A phenylalanine on a helix of the target, an antitermination protein, offered its aromatic ring to the first helix of a 90-residue minibinder, with acidic side chains close by.

Target sequence: MRDIKYVLESWGAWVVNSSDSSIAKSLSGLIPHKIKARKRCSDDDGICISNCMTSLHEKNPEAYDLLFDYYVLGKTFMSLAFERQCSDTHIGKKLQNAEGIFEGYLMALDVSLSSRPI

Starting binder sequence: SIKKIIRELAIEIAFEAIQLMSIKFGIRIARKAKKEGRDLAEALGKNKIIILFNEDGEPYSEETLIRMAKAKKRKIRKLRRELKKLKKQQ

A model of the two together, with the target as the first chain:
Amino acid sequence: MRDIKYVLESWGAWVVNSSDSSIAKSLSGLIPHKIKARKRCSDDDGICISNCMTSLHEKNPEAYDLLFDYYVLGKTFMSLAFERQCSDTHIGKKLQNAEGIFEGYLMALDVSLSSRPI
Amino acid sequence: SIKKIIRELAIEIAFEAIQLMSIKFGIRIARKAKKEGRDLAEALGKNKIIILFNEDGEPYSEETLIRMAKAKKRKIRKLRRELKKLKKQQ
């Protein structure tokens, strides 16, 4: 599997650069250029990754919110630390943990979908 | 705070819109599979999109997916009206 940070960066870029105007309108003015400028993944990959994000949103909403804030909204460690009343170092640990949880969901989803009857 | 509520609502809209994109993609796959005479479950399953299958593991029909897309569109419109109201208060 590719580096999870690269996967999430490309997904974030896919979300903010999506042709679906509903996403662009809802996020208007909230997205820094650095996120918009990243190389986006394909539509097929973006949809697949987003399916895993649906599972994360349901099972671990705090991890989902952190990944969305960081990879889609482009929030800095300083901003995240302020909002969550913790240190920048603690945000780094929380982010690594959320990335690990999501990577596990991505792999588990792959296995589940592969076992579906034809 | 209003800023927190606006952010949470924007995230919810994005979440619903991404699900709508998945359903629309499923509709396009279903139409292509019909034209090619391919099995719907196989065509949808290779794209690994859970929202397109019911609890029994059976794929939703094209007609059902269209109804689901319409429901998502209605929900998104409602949420966007609420977001617009909240942004005017900020």
């Amino acid at each position: 599997m590719r580096d999870i940070k690269y996967v999430l960066e490309s997904w974030g870029a896919w979300v903010v650069n999506s042709s679906d105007s509903s996403i662009a309108k809802s996020l208007s003015g909230l997205i820094p250029h650095k996120i918009k400028a990243r190389k986006r993944c394909s539509d097929d990959d973006g949809i697949c990754i987003s399916n895993c994000m649906t599972s994360l949103h349901e099972k671990n909403p705090e991890a989902y919110d952190l990944l969305f804030d960081y990879y889609v909204l482009g929030k800095t460690f300083m901003s995240l630390a302020f909002e969550r009343q913790c240190s920048d170092t603690h945000i780094g640990k929380k982010l690594q943990n959320a990335e690990g949880i999501f990577e596990g969901y991505l792999m588990a989803l792959d296995v589940s979908l592969s076992s579906r009857p034809i | 705070s209003i800023k927190k509520i606006i952010r949470e609502l924007a995230i919810e809209i994005a979440f619903e819109a991404i699900q709508l994109m998945s359903i629309k993609f499923g509709i396009r796959i279903a139409r292509k599979a019909k034209k090619e005479g391919r099995d719907l479950a196989e065509a949808l399953g290779k794209n690994k999109i859970i929202i397109l299958f019911n609890e029994d593991g059976e794929p939703y029909s094209e007609e059902t997916l269209i109804r689901m897309a319409k429901a998502k569109k209605r929900k998104i419109r409602k949420l966007r009206r609420e977001l617009k109201k909240l942004k005017k208060q900020q």

That residue, target F68, lay against binder I11 and A14. Helix 1 supplied most of the starting interface, while a binder loop hydrogen-bonded to target N51 and helix 3 touched target K25 and S26. All structures and outcomes reported here were computed, not measured. Each step mutated the current lead, the best design up to that point.

## Step 1: F15G

F15G appeared to have no effect on predicted binding. In helix 1, F15 had rested against target T54 and H57, whereas glycine only grazed target Y64. Binder A14 gained contact with target L27, but the loop lost its backbone hydrogen bonds to target N51. The contacts did not explain why these losses were tolerated, and the starting design remained the lead.

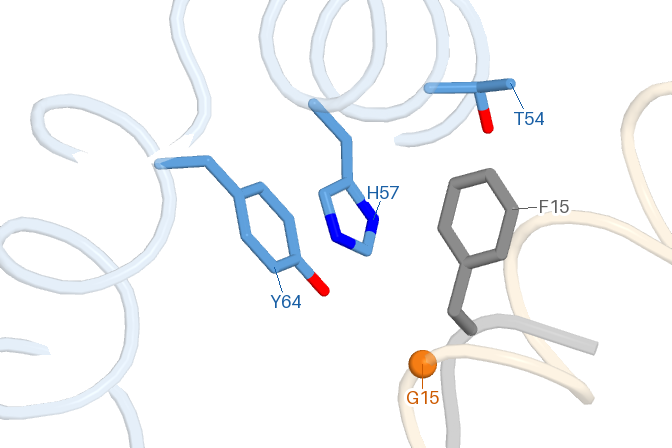
F15G beside target T54, H57 and Y64, with the old side chain gray, the new one orange and target residues blue. Here and below, any dashes link polar atoms that lie close in one sampled model; the description keeps to bonds found in a majority of the models.

## Step 2: F53R

With F53R present, the binder's modelled hold stayed about the same. Neither side chain made lasting contact with the target from this loop position, which probably explained the tie. The mutation was not kept.

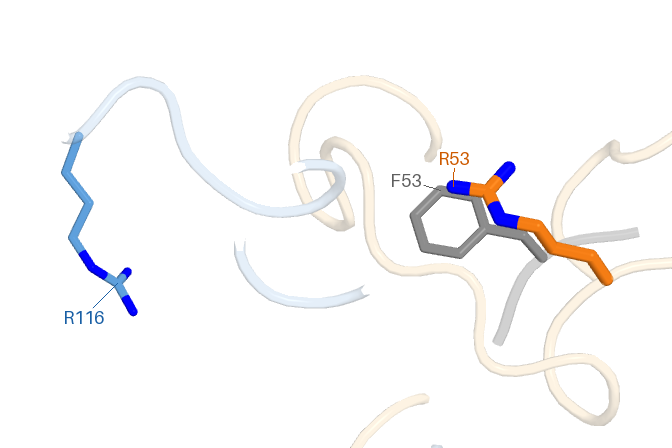
F53R, shown with target R116.

## Step 3: K48P and R80K

K48P with R80K tied with the current lead in predicted binding. Proline, which has no backbone NH, gave up the loop residue's hydrogen bond to target N51 and its contact with L113. In helix 3, K80 hydrogen-bonded to target S22, where R80 had sat near the like-charged target K25. The effects may have offset each other, and neither mutation was retained.

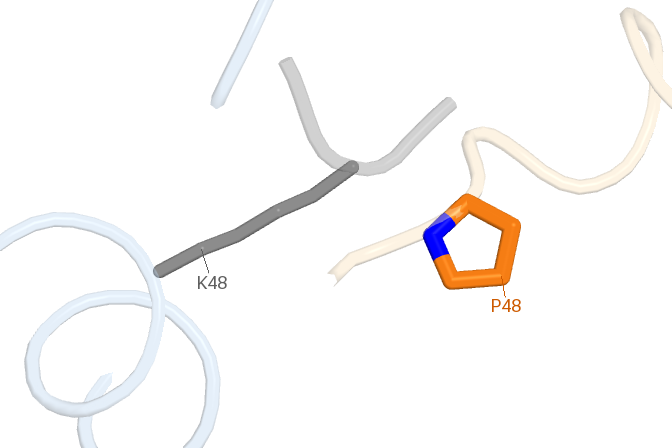
K48P, with the old binder overlaid on the new pose and no target residue near enough to draw.

## Step 4: R7Q

R7Q registered as a gain for predicted binding. In helix 1, arginine had formed a salt bridge with target D69 but lay near the positive target K75. Glutamine kept the contact with target L73 and hydrogen-bonded to K75. Replacing repulsion with a hydrogen bond apparently outweighed the lost salt bridge, and the variant became the current lead.

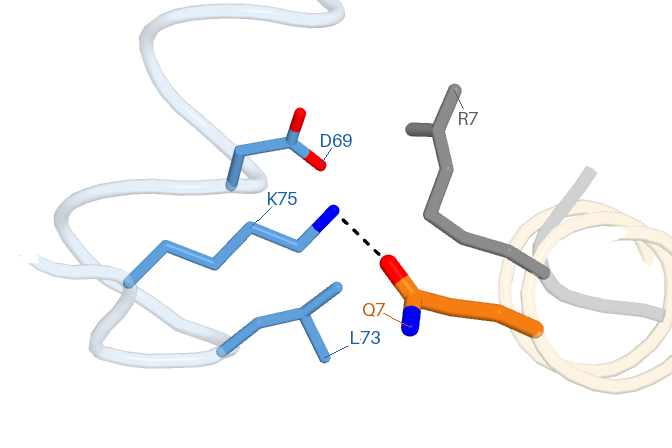
R7Q among target D69, L73 and K75.

## Step 5: I18M

The binder was altered by I18M, and its computed grip stayed much as it was. This helix 1 position exchanged target V15 and I23 for W11 and S50, plausibly an even trade in packing. The lead kept I18.

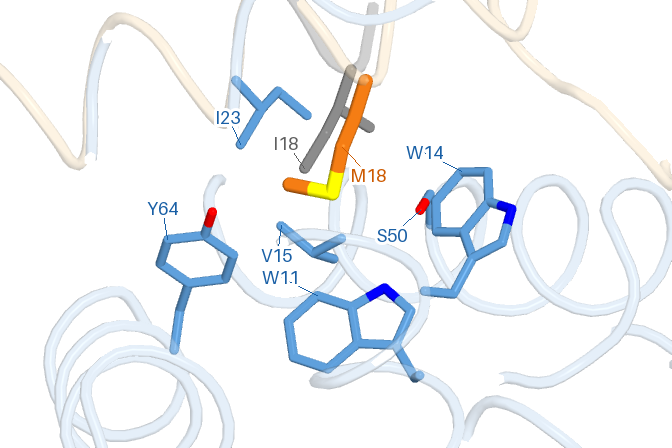
I18M with target W11, V15, I23 and S50.

## Step 6: A14Y

A14Y appeared to impair predicted binding. Alanine had only brushed the target from helix 1, whereas tyrosine pressed against target V15, I23 and F68. New contacts arose elsewhere, including a salt bridge from binder R28 to target D44, but binder Q7 and K48 lost their hydrogen bonds. The bulky ring may have shifted the binder's seating, and it was discarded.

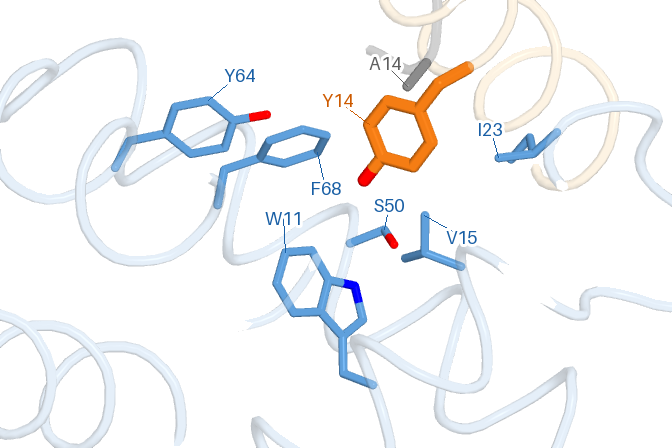
A14Y with target V15, I23 and F68.

## Step 7: I13R

With I13R present, the binder's hold was predicted to loosen. Arginine preserved this helix 1 position's contact with target S26 and added a hydrogen bond to it. The contacts offered no clear reason for the loss, and I13 stayed.

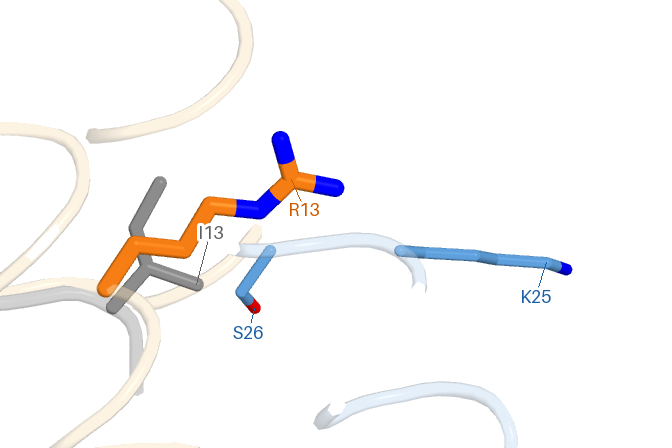
I13R beside target K25 and S26.

## Step 8: M21H and K48Y

Comparing M21H plus K48Y with the current lead gave the lead the advantage in predicted binding. In helix 1, H21 still touched target W14, and it added contact with I47 and a hydrogen bond to D43. In the loop, Y48 kept the backbone bond to target N51 but lost lysine's contacts with L109 and S112. Neither mutation could be blamed alone, and both were dropped.

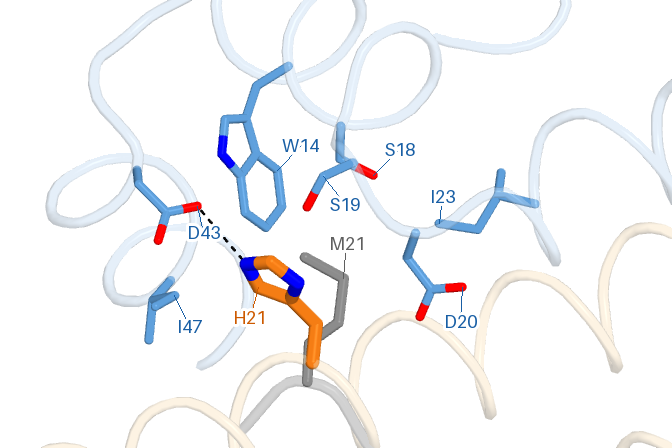
M21H with target W14, D43 and I47.

## Step 9: F15Y

F15Y amounted to a non-event for computed binding. Tyrosine stayed against target H57 while losing T54, so the similar aromatic ring seemed an adequate substitute. The lead was unchanged.

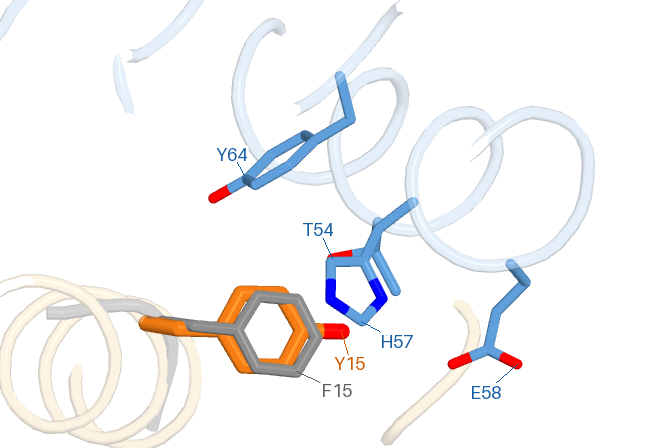
F15Y near target T54, H57, E58 and Y64.

## Step 10: F15I

The binder received F15I, and its predicted grip loosened. Isoleucine lay against target Y64 and F68 instead of T54 and H57, and binder I50 lost its backbone bond to target N51. Since glycine had been tolerated, misplaced bulk seemed a likelier cause than the missing ring. F15 was retained.

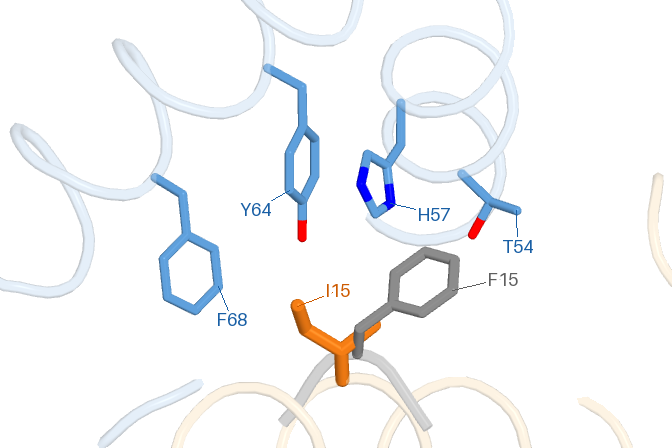
F15I with target T54, H57, Y64 and F68.

## Step 11: Q7K

Q7K appeared to weaken modelled binding. Lysine formed a salt bridge with target E83 but gave up the contact with L73 and the hydrogen bond to K75. Like the original arginine, it placed a positive charge beside K75, suggesting again that a salt bridge did not repay that cost. Q7 remained.

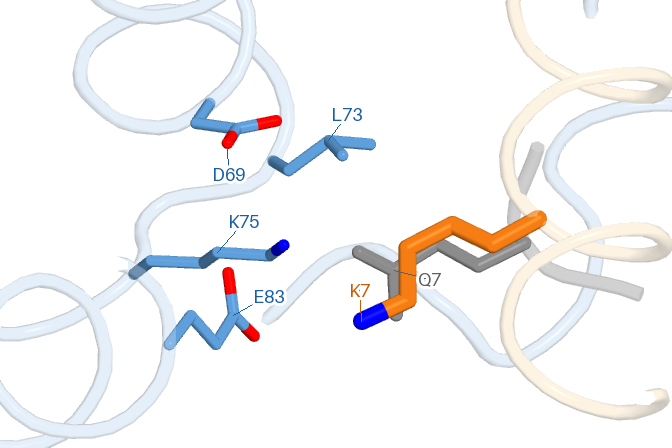
Q7K among target L73, K75 and E83.

## Step 12: I49P

With I49P in place, the binder's hold was expected to remain about the same. The loop isoleucine had rested on target I47 and N51, which proline only skimmed, while binder N47 picked up target C48. The side-chain packing at position 49 seemed dispensable, but the mutation was not adopted.

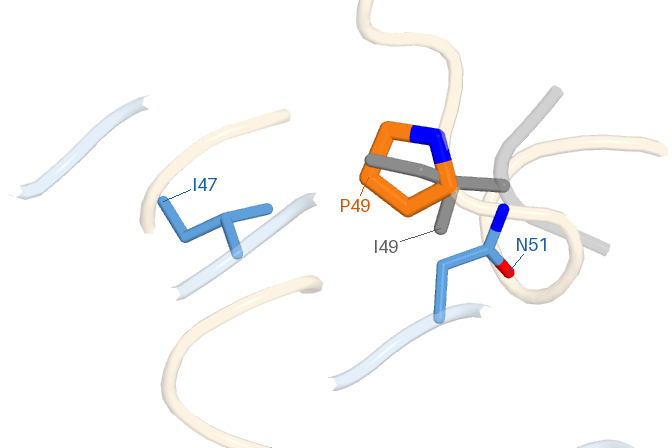
I49P beside target I47 and N51.

## Step 13: F15L

Between F15L and the current lead, predicted binding favored the lead. Leucine left target T54 and H57 for F68, and binder Q7 lost its hydrogen bond to target K75. As with isoleucine, a branched side chain turned toward F68 may have disturbed helix 1. It was not carried forward.

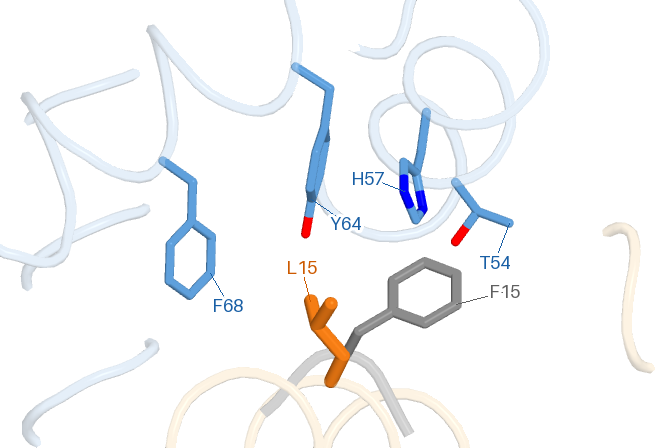
F15L with target T54, H57 and F68.

## Step 14: S22M

S22M emerged as a large gain for predicted binding. The binder's serine, in helix 1, had scarcely reached target I47, whereas methionine settled against I47, S50 and N51. Binder Q19 also gained a hydrogen bond to target T54, which binder F15 no longer touched. The long, flexible, nonpolar side chain probably filled unused space, and this variant became the current lead.

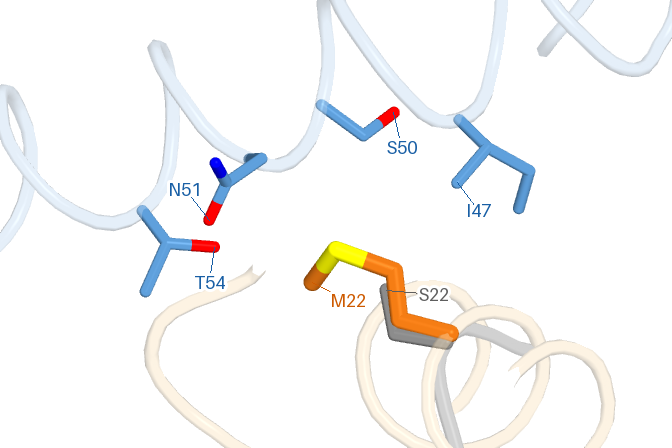
S22M with target I47, S50, N51 and T54.

## Step 15: F15K

The binder was changed by F15K, and its computed grip loosened sharply. Lysine left target H57 for Y64 and F68 and formed a salt bridge with D65, while binder Q7 and Q19 lost their hydrogen bonds. Another side chain turning toward F68 appeared to have unsettled the helix, despite the favorable charge pair. The lead kept F15.

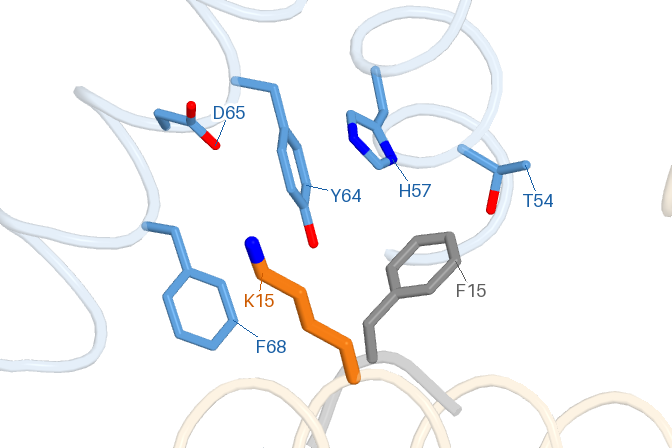
F15K with target H57, Y64, D65 and F68.

## Step 16: A17N

A17N appeared to leave predicted binding unaffected. Asparagine maintained this helix 1 position's contact with target I23 and also touched target S22. There seemed to be room for a modest polar side chain but no benefit, and A17 stayed.

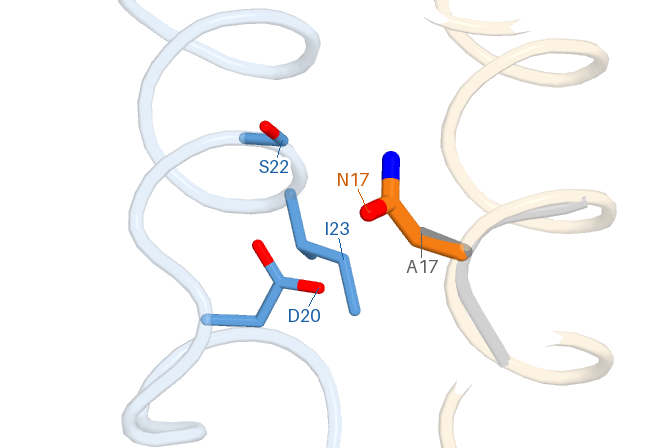
A17N near target D20, S22 and I23.

## Step 17: I11R and A14V

With both I11R and A14V present, the binder's hold was predicted to tighten. In helix 1, I11 had touched target F68 and L73. Arginine lay along target Y64, D65 and F68 and formed salt bridges with D65 and D69, a chemistry suited to an aromatic surface edged with acids. Valine added target I23 to alanine's contacts with L27 and F68.

Elsewhere, gains included a hydrogen bond from binder K87 to the backbone of target K25, while binder I18 and F25 lost packing. This step could not divide the credit, and both mutations entered the current lead.

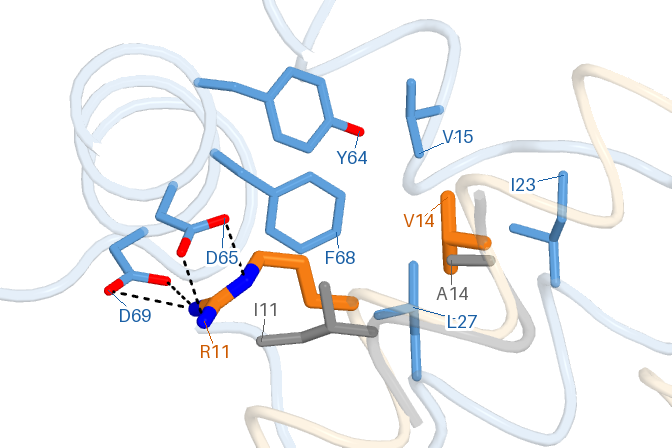
I11R and A14V with target I23, L27, Y64, D65, F68 and D69.

## Step 18: F15L and M22Y

Set against F15L plus M22Y, the current lead had a large advantage in modelled binding. In this lead, F15 touched target T54, H57 and Y64, of which leucine kept only H57. Y22 retained methionine's packing partners and added hydrogen bonds to the target backbone at I47 and N51, but binder Q19 lost its bond to target T54. F15L had been unfavorable alone in an earlier lead, so tyrosine's share was uncertain. Neither was kept.

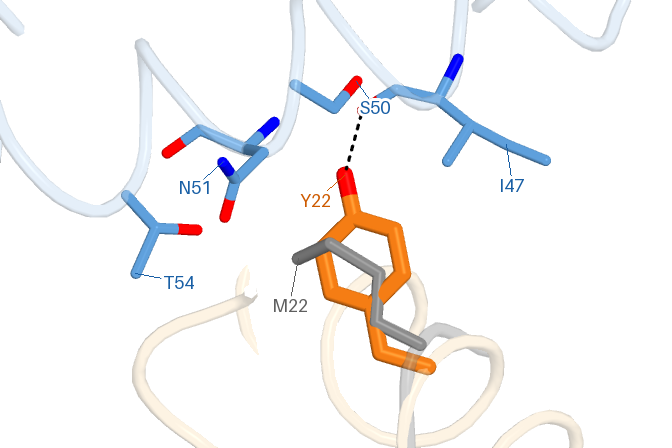
M22Y with target I47, S50, N51 and T54.

## Step 19: R11L

R11L represented a large loss for predicted binding. Leucine touched target F68 and L73, as the original isoleucine had, and forfeited the salt bridges to D65 and D69 and the contact with Y64. Because V14 was unchanged, the result pointed to an important role for arginine, probably through its charge and reach. The lead retained R11.

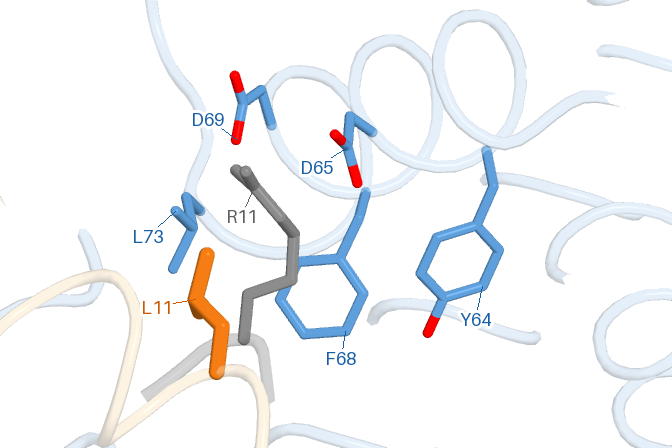
R11L with target Y64, D65, F68, D69 and L73.

## The final design and the target's preferences

The best design was the lead from step 17. It carried R7Q, I11R, A14V and S22M and was predicted to bind far better than the starting design, with a confidently modelled interface.

Final binder sequence: SIKKIIQELAREIVFEAIQLMMIKFGIRIARKAKKEGRDLAEALGKNKIIILFNEDGEPYSEETLIRMAKAKKRKIRKLRRELKKLKKQQ

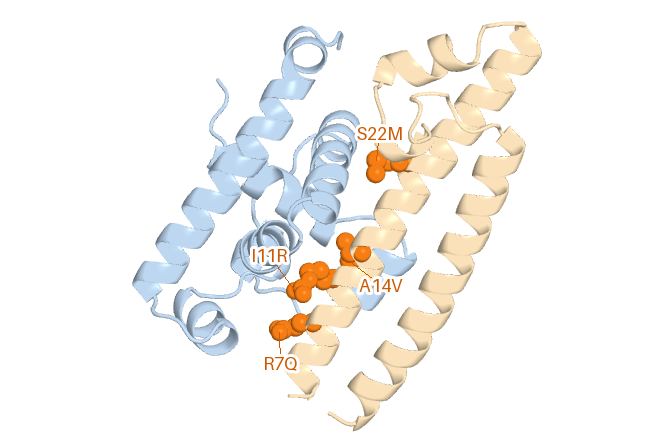
The final complex, with the target pale blue, the binder pale orange and side chains that differ from the start as orange spheres.

The predictions favored an interface carried by binder helix 1, supported by backbone hydrogen bonds from loop residues K48 and I50 to target N51. Position 7 was best served by neutral, hydrogen-bonding glutamine beside target K75. Position 11 favored arginine, lying across target Y64 and F68 and pairing with D65 and D69, and position 22 favored methionine against target I47, S50 and N51. Position 14 suited a small nonpolar residue, although valine was never tested alone. Position 15 accepted an aromatic ring against target H57, though glycine also tied.

The predictions argued against positive charge at binder position 7, arginine at 13, a ring as large as tyrosine at 14, leucine in place of R11, and isoleucine, leucine or lysine at 15. An added salt bridge or hydrogen bond was not enough in itself, as several variants gained one and still lost predicted affinity, often while giving up hydrogen bonds elsewhere in the interface.